The target is the protein with UniProt accession O27280.

Target sequence: MDSMNVPEVLEIKRIVEESESVKTFIFSWDFRREVRPGQFVMVWDFRDEKPMSVSLIDPVRSEIGISIRRVGEFTDRVHGLSEGDLLGIRGPYGRGFELMGRDILLVGGGIGMAPLAALADEATARGMRVDALVAARTADELLFLDRLEAAGVNISTCTDDGSCGFKGFAHERLLTLEENHDMAAVCGPEPMMFQVMRILDERDVPAQLSLERYMKCAVGICGQCCLDDTGFRVCAEGPVFWSQELSRVREFGRYRRDPAGRRVPW

Starting antibody Fv, numbered sequentially along each chain: VH: QVQLVQSGAEVKKPGSSVKVSCKASGGTFRSYVISWVRQAPGQGLEWMGRIIPRFGRANYAQKFQGRVTITADKSTSTAYMELSSLRSEDTAVYYCARDDQYEGHFDPWGQGTAVTVSS VL: DIQMTQSPSSLSASVGDRVTITCRASQSISSYLSWYQQKPGKAPKLLIYAASSLQSGVPSRFSGSGSGTDFTLTITSLQPEDFATYYCQQSDDTPRTFGQGTKVEIK

Here is the predicted structure of the unmutated complex.
């Protein structure tokens, strides 16, 4: 009988300040536990535990980076930590992105760029051409631009307020971009992902999208991360799904569920 | 490309202070970390500290703690380094440089500001 | 503080020579090592970062290798513009520290 996974307590090796509200926490990592872009970890601050995306995967230096946006009490406490402080990490969990072809489009909104930054590193290391559409509400919230540029990624930006790049939503900017990619990877606010998915489907571009749902166990037992209509567990069968898998899910892009399971509009 | 342009050379007396400016142009200042590095005549390079201009958050090498103040003005894309209680051994060229938070290398560098401390 | 020791402190070479400069860290710095070129009266110029990654615009005759504590900068066919002082720099820990420099002079 397999035991439940328990968090490994790790020291924060380095903190990178990505924006006013986003920090990347870097840890030493034993890569006998393989990590793939799009997988997630459960981060434990000794009081509570939340799923967080892996944004840096560096087997050569034996390091991972976990990017965390300050949005509430848990993330406020974590953002108050310093290098040398401890966090518990269990995982990785879930299905990561699969790379195919030679040309990939990344479409990321806000913190959704975190797993896509990890994927960009892998894609460029494979010699793929990588285009990224990076979206945020304002210029100050655009993430990973310098890192993506250094990796050789071709960047387009959009901001809701027009402070940097195209003024408007990611899907509106996408309509003005070339249509010749072998695949796409999408992560961000679910309404954005839904609109982007529709465009990519019309263009017959294979797309993988990373979803967020409420998680408790992260290993598929409790059912809290299930999608309506299909019963897919985001922590087990996802968080990365092909667009074809999501096209049968009416919930996607239309509503979400709170921790008590009630429908809440986006 | 990003360029860093520093204020001009200064001659100072022992016990006084100097404030060197570093203005970024040709790119965005918002996400950059700016480090300050000095080089005494005929000597190597010595890191003094850094600032994240968007947050005004600075860190200093222990050697300079208490004598150096690094600040930034986001509205003018300018960082400042002030060194107080100057001594003759503070005679050096002072550089600012963009500091990569992930890798920790410096690129680009400002042109340097010569500071001479003499009676 | 992590000490960085370069060898040699200076060397004389002719155009076309292969030049090797070494840098040793007082503790493991993984691959958090950069190389700079500095000419008299000028700011340093980044050549290599992450121990072996060539900076954009730097000629391919420059290369870096090593990890842990021992690192090497190699110039495979020295050119007249390569006569300068070279510095290594670690970024694994605070404070960031530099080697004492290696002056490459014309023979």
């Amino acid at each position: 009988m397999d035991s439940m996974n328990v968090p490994e307590v790790l020291e924060i090796k380095r903190i990178v300040e990505e924006s006013e509200s986003v920090k990347t926490f870097i840890f030493s990592w034993d890569f006998r536990r393989e990590v793939r872009p799009g997988q997630f970890v459960m981060v434990w601050d000794f009081r509570d535990e939340k799923p967080m995306s892996v944004s840096l995967i560096d087997p050569v230096r034996s390091e991972i980076g976990i990017s965390i946006r300050r949005v509430g009490e848990f993330t406020d406490r974590v953002h108050g930590l310093s290098e040398g402080d401890l966090l518990g990490i269990r995982g990785p969990y879930g299905r990561g992105f699969e790379l195919m072809g030679r040309d990939i489009l990344l479409v990321g909104g806000g913190i959704g760029m975190a797993p896509l930054a990890a994927l960009a590193d892998e894609a460029t290391a494979r010699g793929m051409r990588v285009d990224a559409l990076v979206a945020a509400r304002t210029a100050d919230e655009l993430l990973f631009l310098d890192r993506l540029e250094a990796a050789g990624v071709n960047i387009s930006t959009c901001t809701d307020d027009g402070s940097c790049g195209f003024k408007g939503f990611a899907h509106e900017r996408l309509l003005t971009l070339e249509e010749n990619h072998d695949m796409a990877a999408v992560c961000g606010p679910e309404p954005m992902m839904f609109q982007v998915m529709r465009i990519l489907d019309e263009r017959d571009v294979p797309a993988q999208l990373s979803l967020e749902r409420y998680m408790k166990c992260a290993v598929g037992i409790c059912g809290q991360c299930c999608l309506d209509d299909t019963g897919f567990r985001v922590c087990a069968e996802g968080p990365v799904f092909w667009s074809q898998e999501l096209s049968r899910v009416r919930e996607f892009g239309r509503y979400r569920r709170d921790p008590a399971g009630r429908r809440v509009p986006w | 490309q990003v360029q860093l342009v520093q204020s001009g050379a200064e001659v100072k007396k022992p016990g006084s202070s100097v404030k060197v400016s570093c203005k970024a142009s040709g790119g965005t200042f918002r996400s950059y970390v700016i480090s300050w590095v000095r080089q005494a005549p005929g000597q190597g390079l010595e890191w003094m500290g850094r600032i994240i201009p968007r947050f005004g958050r600075a860190n200093y090498a222990q050697k300079f703690q208490g004598r150096v103040t690094i600040t930034a003005d986001k509205s003018t894309s300018t960082a400042y380094m002030e060194l107080s209680s100057l001594r003759s051994e503070d005679t050096a060229v002072y550089y600012c440089a963009r500091d990569d938070q992930y890798e920790g290398h410096f690129d680009p560098w400002g042109q340097g500001t010569a500071v001479t401390v003499s009676s | 503080d992590i000490q960085m020791t370069q060898s040699p402190s200076s060397l004389s070479a002719s155009v076309g020579d292969r030049v090797t400069i070494t840098c040793r860290a007082s503790q493991s710095i993984s691959s958090y090592l950069s190389w700079y070129q500095q000419k008299p009266g000028k700011a340093p110029k980044l050549l290599i970062y992450a121990a072996s990654s060539l900076q954009s615009g730097v000629p391919s005759r420059f290369s870096g290798s090593g990890s842990g504590t021992d690192f090497t900068l190699t110039i495979t066919s020295l050119q007249p513009e390569d006569f300068a002082t070279y510095y290594c720099q670690q970024s694994d820990d605070t404070p960031r520290t530099f080697g004492q420099g290696t002056k490459v002079e014309i023979k």

Nothing here was measured: all structures and effects on binding are a model's predictions.

## Trial 1: VH V33→G/D100→Y

Neither VH V33 nor VH D100 is in steady contact with the target. Taken together, the mutations are predicted to disfavor binding, and the starting design remains the incumbent. VH Y100 lies against target A150, but neighboring VH Y102 loses its packing with target I26 and its hydrogen bond to target R147. The added ring may unsettle that neighbor.

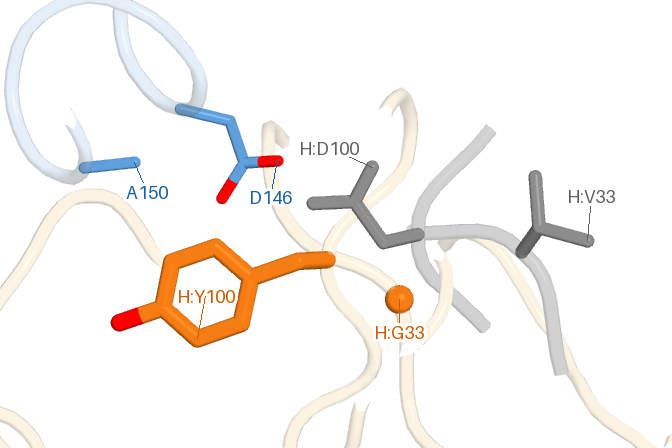
VH V33→G/D100→Y near target D146 and A150, with old side chains gray, new ones orange and target residues blue. These views use one predicted model apiece and draw its polar contacts as dashes; the text counts only contacts that most of the models share.

## Trial 2: VH V33→G/D100→V

The same noncontacting pair changes, now with valine at VH 100. Following these mutations, predicted binding is slightly reduced. Neither new residue reaches the target, and VH R30 gains salt bridges to target D146 and E149, so the contacts do not explain the decline.

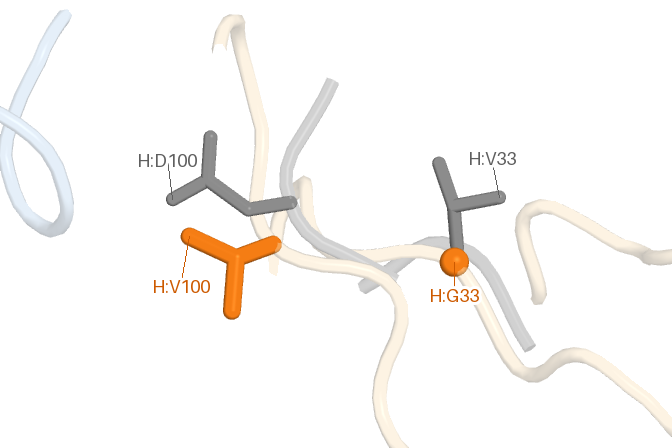
VH V33→G/D100→V, with no target residue near enough to draw.

## Trial 3: VH V33→G/D100→H

Glycine and histidine replace the same pair. The predicted outcome is a slight loss of affinity. VH H100 only grazes target D146 and A150, and the pose shifts: VH Y102 loses packing against target I26, as does VL Y32 against target E63. These losses may outweigh new contacts from VH T28 and VH R54.

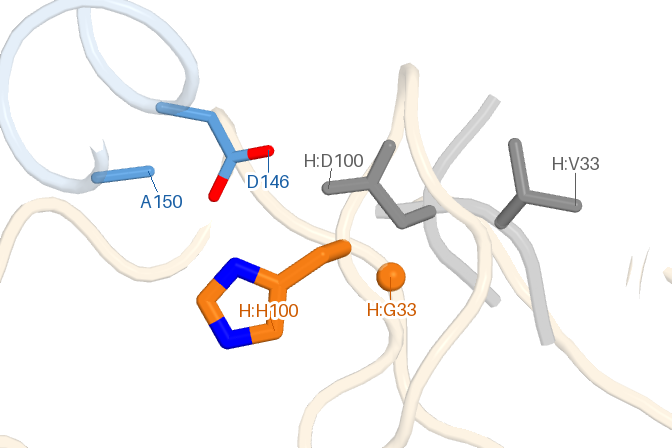
VH V33→G/D100→H near target D146 and A150.

## Trial 4: VL Y32→E/A50→E

VL Y32 rests against target R14, R61 and E63, hydrogen bonding to R14 and E63, while VL A50 brushes R61. In this variant, predicted recognition is far poorer than in the incumbent. The binder cannot be placed reliably, so its new contacts are unknown. Nearby arginines might seem to invite glutamates, but charge probably cannot replace the tyrosine's broad packing surface. Either mutation could be responsible.

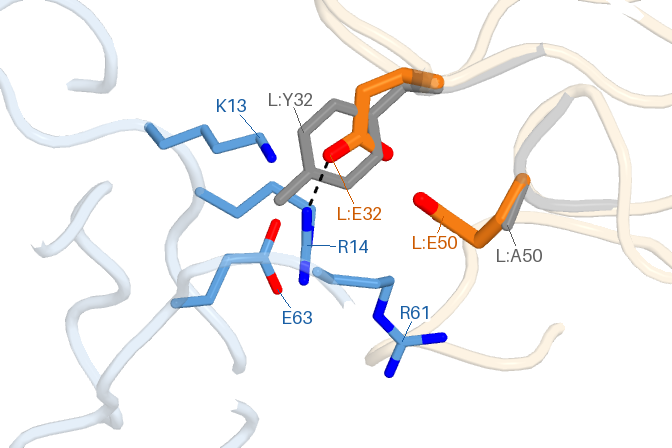
VL Y32→E/A50→E near target K13, R14, R61 and E63, with the old binder overlaid on the new pose.

## Trial 5: VH V33→A/VL S31→D

VH V33 has no stable partner on the target, and VL S31 hydrogen bonds to target R61. With these mutations, predicted affinity rises, and the variant becomes the incumbent. VL D31 packs against R61 and forms a salt bridge with it. VH A33 stays out of contact, while VH R30 gains salt bridges to target D146 and E149. Better charge pairing at either site may account for the gain.

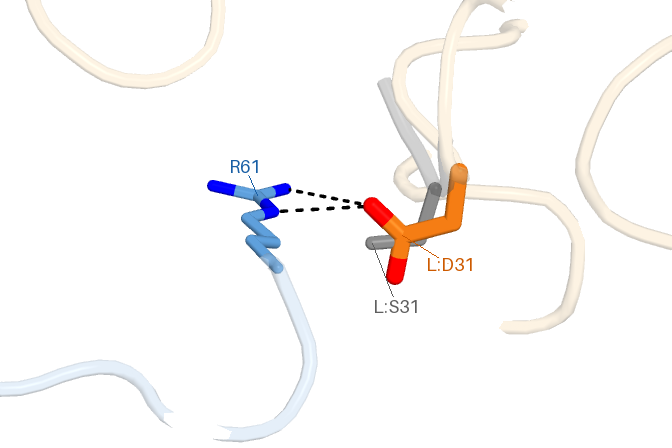
VL S31→D beside target R61.

## Trial 6: VH Y32→F/Y102→D

VH Y32 leans on target D146. VH Y102 sits among target V16, I26, L56 and R147 and hydrogen bonds to E18 and R147. Predicted affinity worsens sharply, and no dependable pose emerges. The likelier cause is VH Y102→D, which removes a ring from a largely nonpolar patch and would put negative charge near target E18, although the milder VH Y32→F is not tested separately.

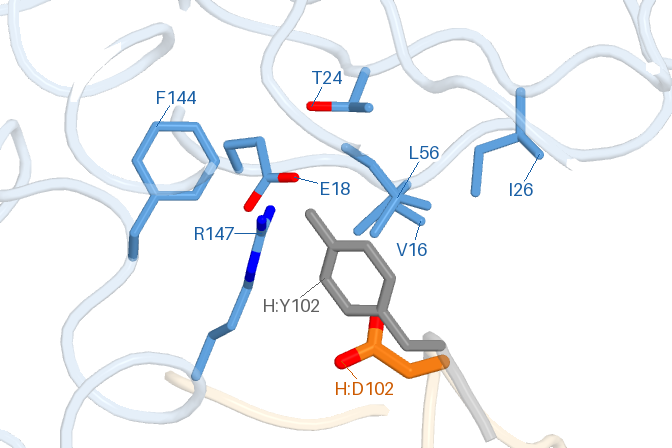
VH Y102→D among target V16, E18, T24, I26, L56, F144 and R147.

## Trial 7: VH A33→G/VL D31→Y

VH A33 makes no lasting contact, and VL D31 forms a salt bridge with target R61. Together, the mutations appear to favor binding slightly in the model, and both are carried forward. VL Y31 packs against target V60 and R61, and VH Y102 gains a backbone hydrogen bond to target R14. This may offset the lost salt bridge. Glycine at VH 33 is tolerated here, hinting that replacing VH D100 caused the losses in trials 1–3.

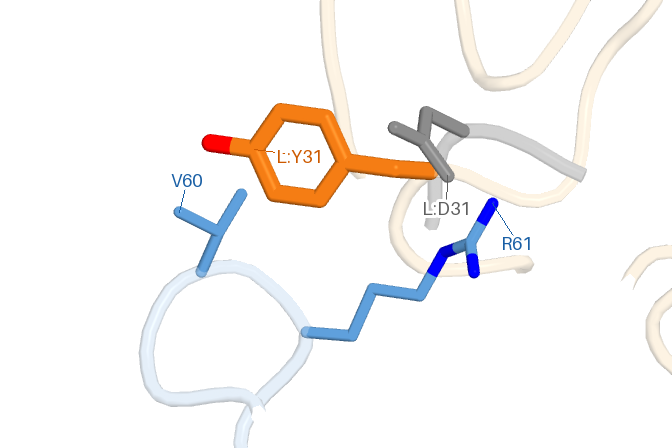
VL D31→Y beside target V60 and R61.

## Trial 8: VH R54→V/VL Y31→S

VH R54 hydrogen bonds to the backbone of target D140, and VL Y31 covers target V60 and R61. Following these mutations, predicted binding is greatly reduced. VL S31 recovers its hydrogen bonds to R61, but VH V54 holds no contact, and VH R30 loses its salt bridges to target D146 and E149. Valine, short and nonpolar, probably cannot stand in for arginine at this acidic surface.

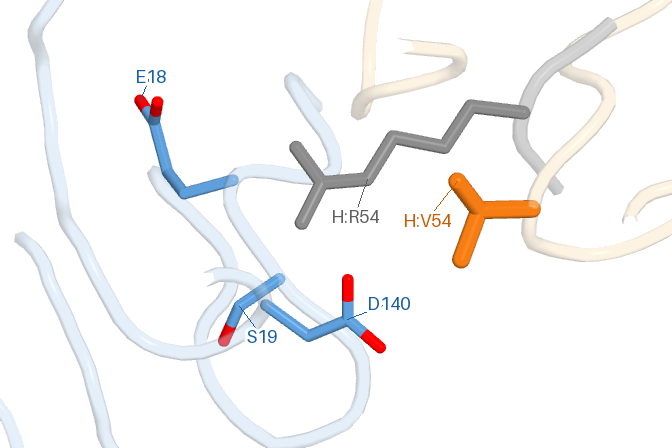
VH R54→V near target E18, S19 and D140.

## Trial 9: VH D100→A/VL Y31→S

VH D100 has no steady contact, while VL Y31 lies against target V60 and R61. The predicted outcome is a loss of affinity. VH A100 does not engage the target, VL S31 hydrogen bonds to R61, and VH Y102 loses its backbone hydrogen bond to target R14. Every replacement of VH D100 accompanies a decline, suggesting an indirect role, perhaps in shaping CDR-H3.

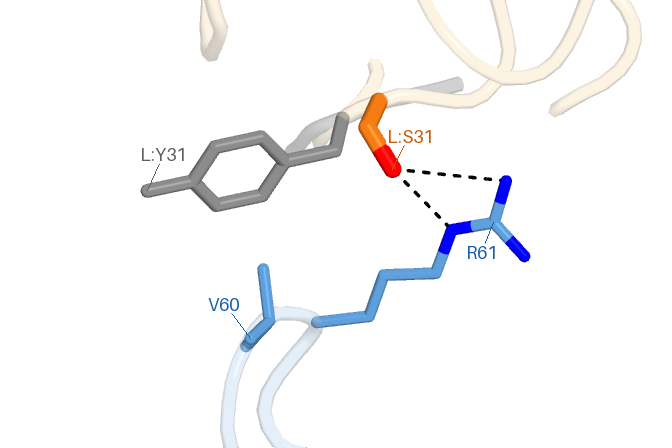
VL Y31→S beside target V60 and R61.

## Trial 10: VL Y31→S/Y32→W

VL Y31 contacts target V60 and R61. VL Y32 packs against target R14, R61 and E63 and hydrogen bonds to E63. In this variant, modelled recognition is poorer than in the incumbent. VL W32 keeps the packing but not the hydrogen bond, VL S31 scarcely reaches R61, and VH Y102 loses its backbone bond to R14. The site seems to prefer tyrosine's size and hydroxyl to a larger ring.

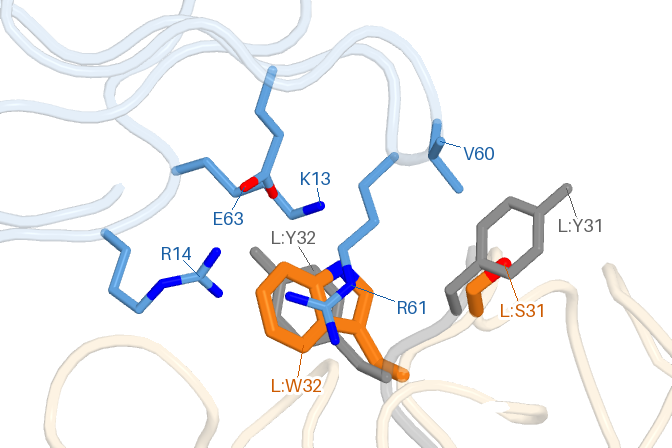
VL Y31→S/Y32→W near target K13, R14, V60, R61 and E63.

## Trial 11: VH S31→R/VL A50→Y

VH S31 hydrogen bonds to target D146, and VL A50 lightly touches target R61. With these mutations, predicted affinity falls steeply. The pose is too uncertain to assign contacts. Both mutations put bulky side chains where small ones lay near the target, so crowding at either site is plausible, even though arginine complements the charge of D146.

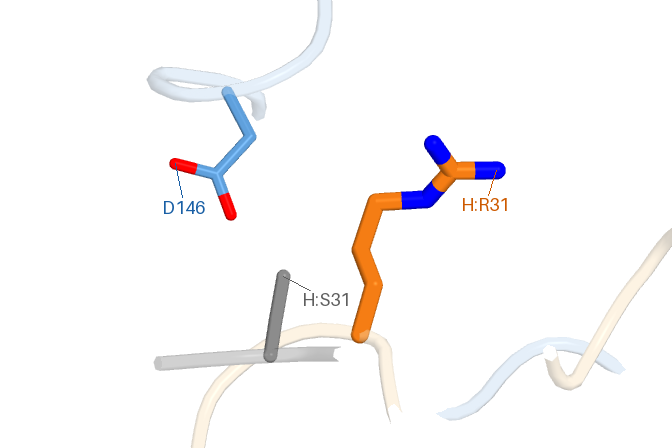
VH S31→R beside target D146.

## Trial 12: VH T28→S/VL Y31→S

VH T28 has no persistent contact, and VL Y31 rests on target V60 and R61. Predicted affinity improves, making this variant the incumbent. VH S28 remains out of contact, and VL S31 hydrogen bonds to R61, this time with nothing lost elsewhere. Those bonds may help, but the contacts do not settle which mutation matters. The result suggests that the losses in trials 8–10 stem mainly from the mutations paired with VL Y31→S.

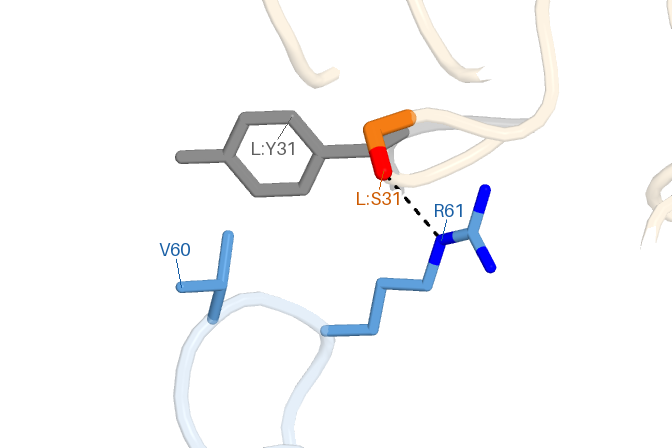
VL Y31→S beside target V60 and R61.

## Trial 13: VH S28→T/R30→G

VH S28 has no steady contact, whereas VH R30 forms salt bridges with D146 and E149 on a target helix. As a pair, the mutations appear binding-neutral in the model, and the incumbent stays. VH T28 gains no contact, and VH G30 only skims D146. The salt bridges may contribute little net energy, as is common for exposed ion pairs.

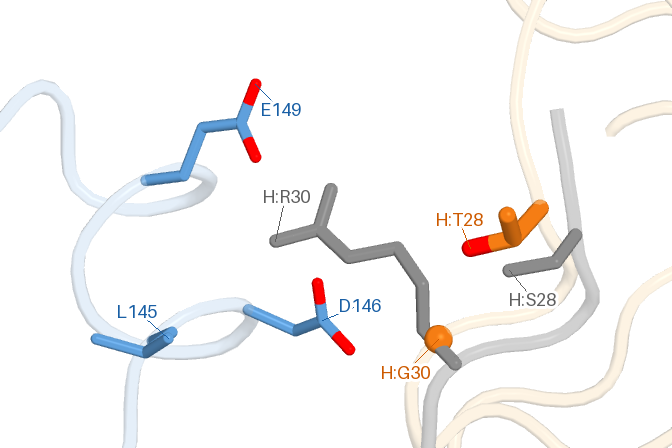
VH S28→T/R30→G near target L145, D146 and E149.

## Trial 14: VH F55→T/N59→R

VH F55 lies across target E17, S19 and E20, and VH N59 makes no regular contact. Following these mutations, predicted binding is slightly enhanced, and both are kept. VH T55 packs against and hydrogen bonds to E17, while VH R59 forms a salt bridge with target E83. VH R54 gains packing with target S19 and hydrogen bonds to the backbone of target E18 and L142. Polar and basic side chains probably suit this acidic surface, though neither mutation is isolated.

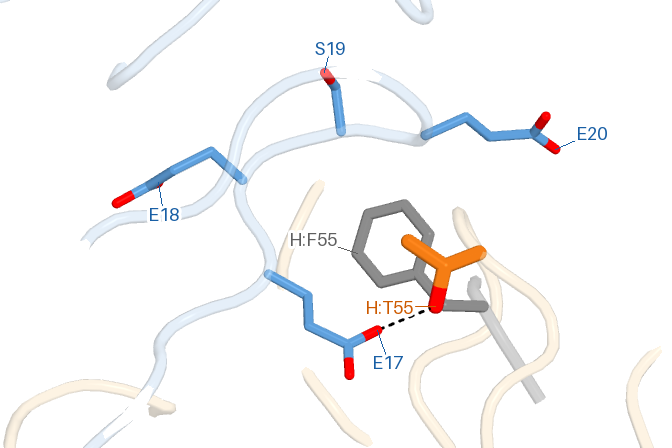
VH F55→T near target E17, E18, S19 and E20.

## Trial 15: VH R30→S/R54→Y

VH R30 pairs with target D146 and E149. VH R54 bonds to the backbone of target E18 and L142 and packs against target S19 and D140. The predicted outcome is a loss of affinity. VH S30 hydrogen bonds to D146, VH Y54 keeps only the S19 contact, and VH K74 loses a salt bridge to target E20. Since VH R30 seems dispensable in trial 13, the likelier cause is losing the hydrogen bond donors of VH R54, consistent with trial 8.

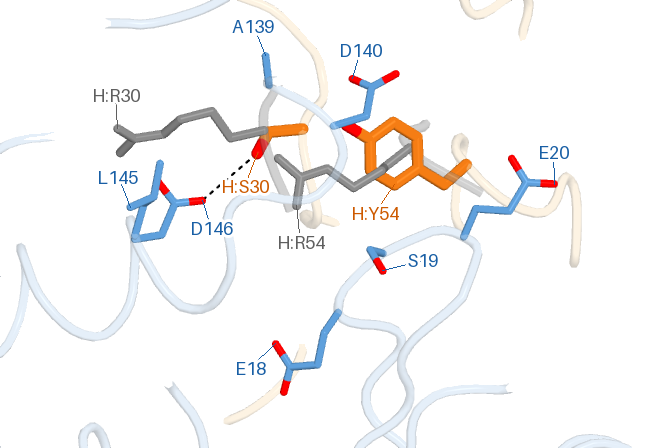
VH R30→S/R54→Y near target E18, S19, E20, D140 and D146.

## Final design

The best design is the incumbent from trial 14, predicted to bind far better than the start. It carries VH T28→S/V33→G/F55→T/N59→R, with VL back at its original sequence.

Final sequence: VH: QVQLVQSGAEVKKPGSSVKVSCKASGGSFRSYGISWVRQAPGQGLEWMGRIIPRTGRARYAQKFQGRVTITADKSTSTAYMELSSLRSEDTAVYYCARDDQYEGHFDPWGQGTAVTVSS VL: DIQMTQSPSSLSASVGDRVTITCRASQSISSYLSWYQQKPGKAPKLLIYAASSLQSGVPSRFSGSGSGTDFTLTITSLQPEDFATYYCQQSDDTPRTFGQGTKVEIK

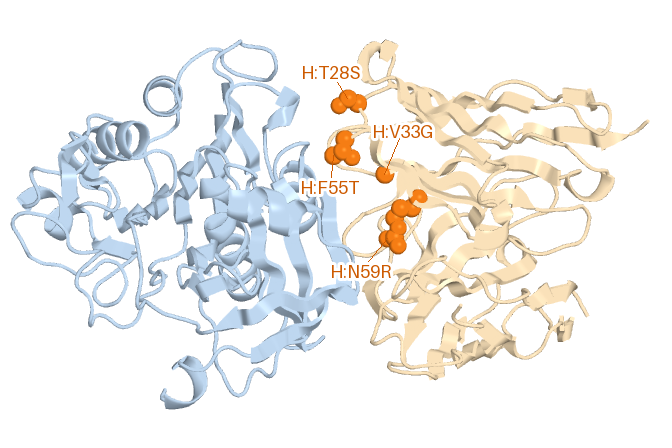
The final complex, with the target pale blue, the binder pale orange and side chains that differ from the start as orange spheres.

## What the predictions favor

Because mutations come in pairs, the roles of single positions are inferred. The predictions favor tyrosine anchors that combine packing with hydrogen bonding: VH Y102 among target V16, E18, I26 and R147, and VL Y32 against target R14, R61 and E63.

Around them, the favored side chains complement the local charge. The target's acidic surface suits arginine at VH 54, which reaches its backbone, along with VH T55 and VH R57 at target E17 and VH R59 at target E83. Target K13, R14 and R61 pair with VL D92 and VH E103, neither of which is varied. VL 31 accepts serine, aspartate or tyrosine, and the salt bridges of VH R30 appear optional.

The predictions disfavor acidic replacements for either anchor, tryptophan at VL 32, valine or tyrosine at VH 54, and enlarging VH S31 and VL A50 together. They also favor keeping VH D100, despite its lack of steady contact with the target.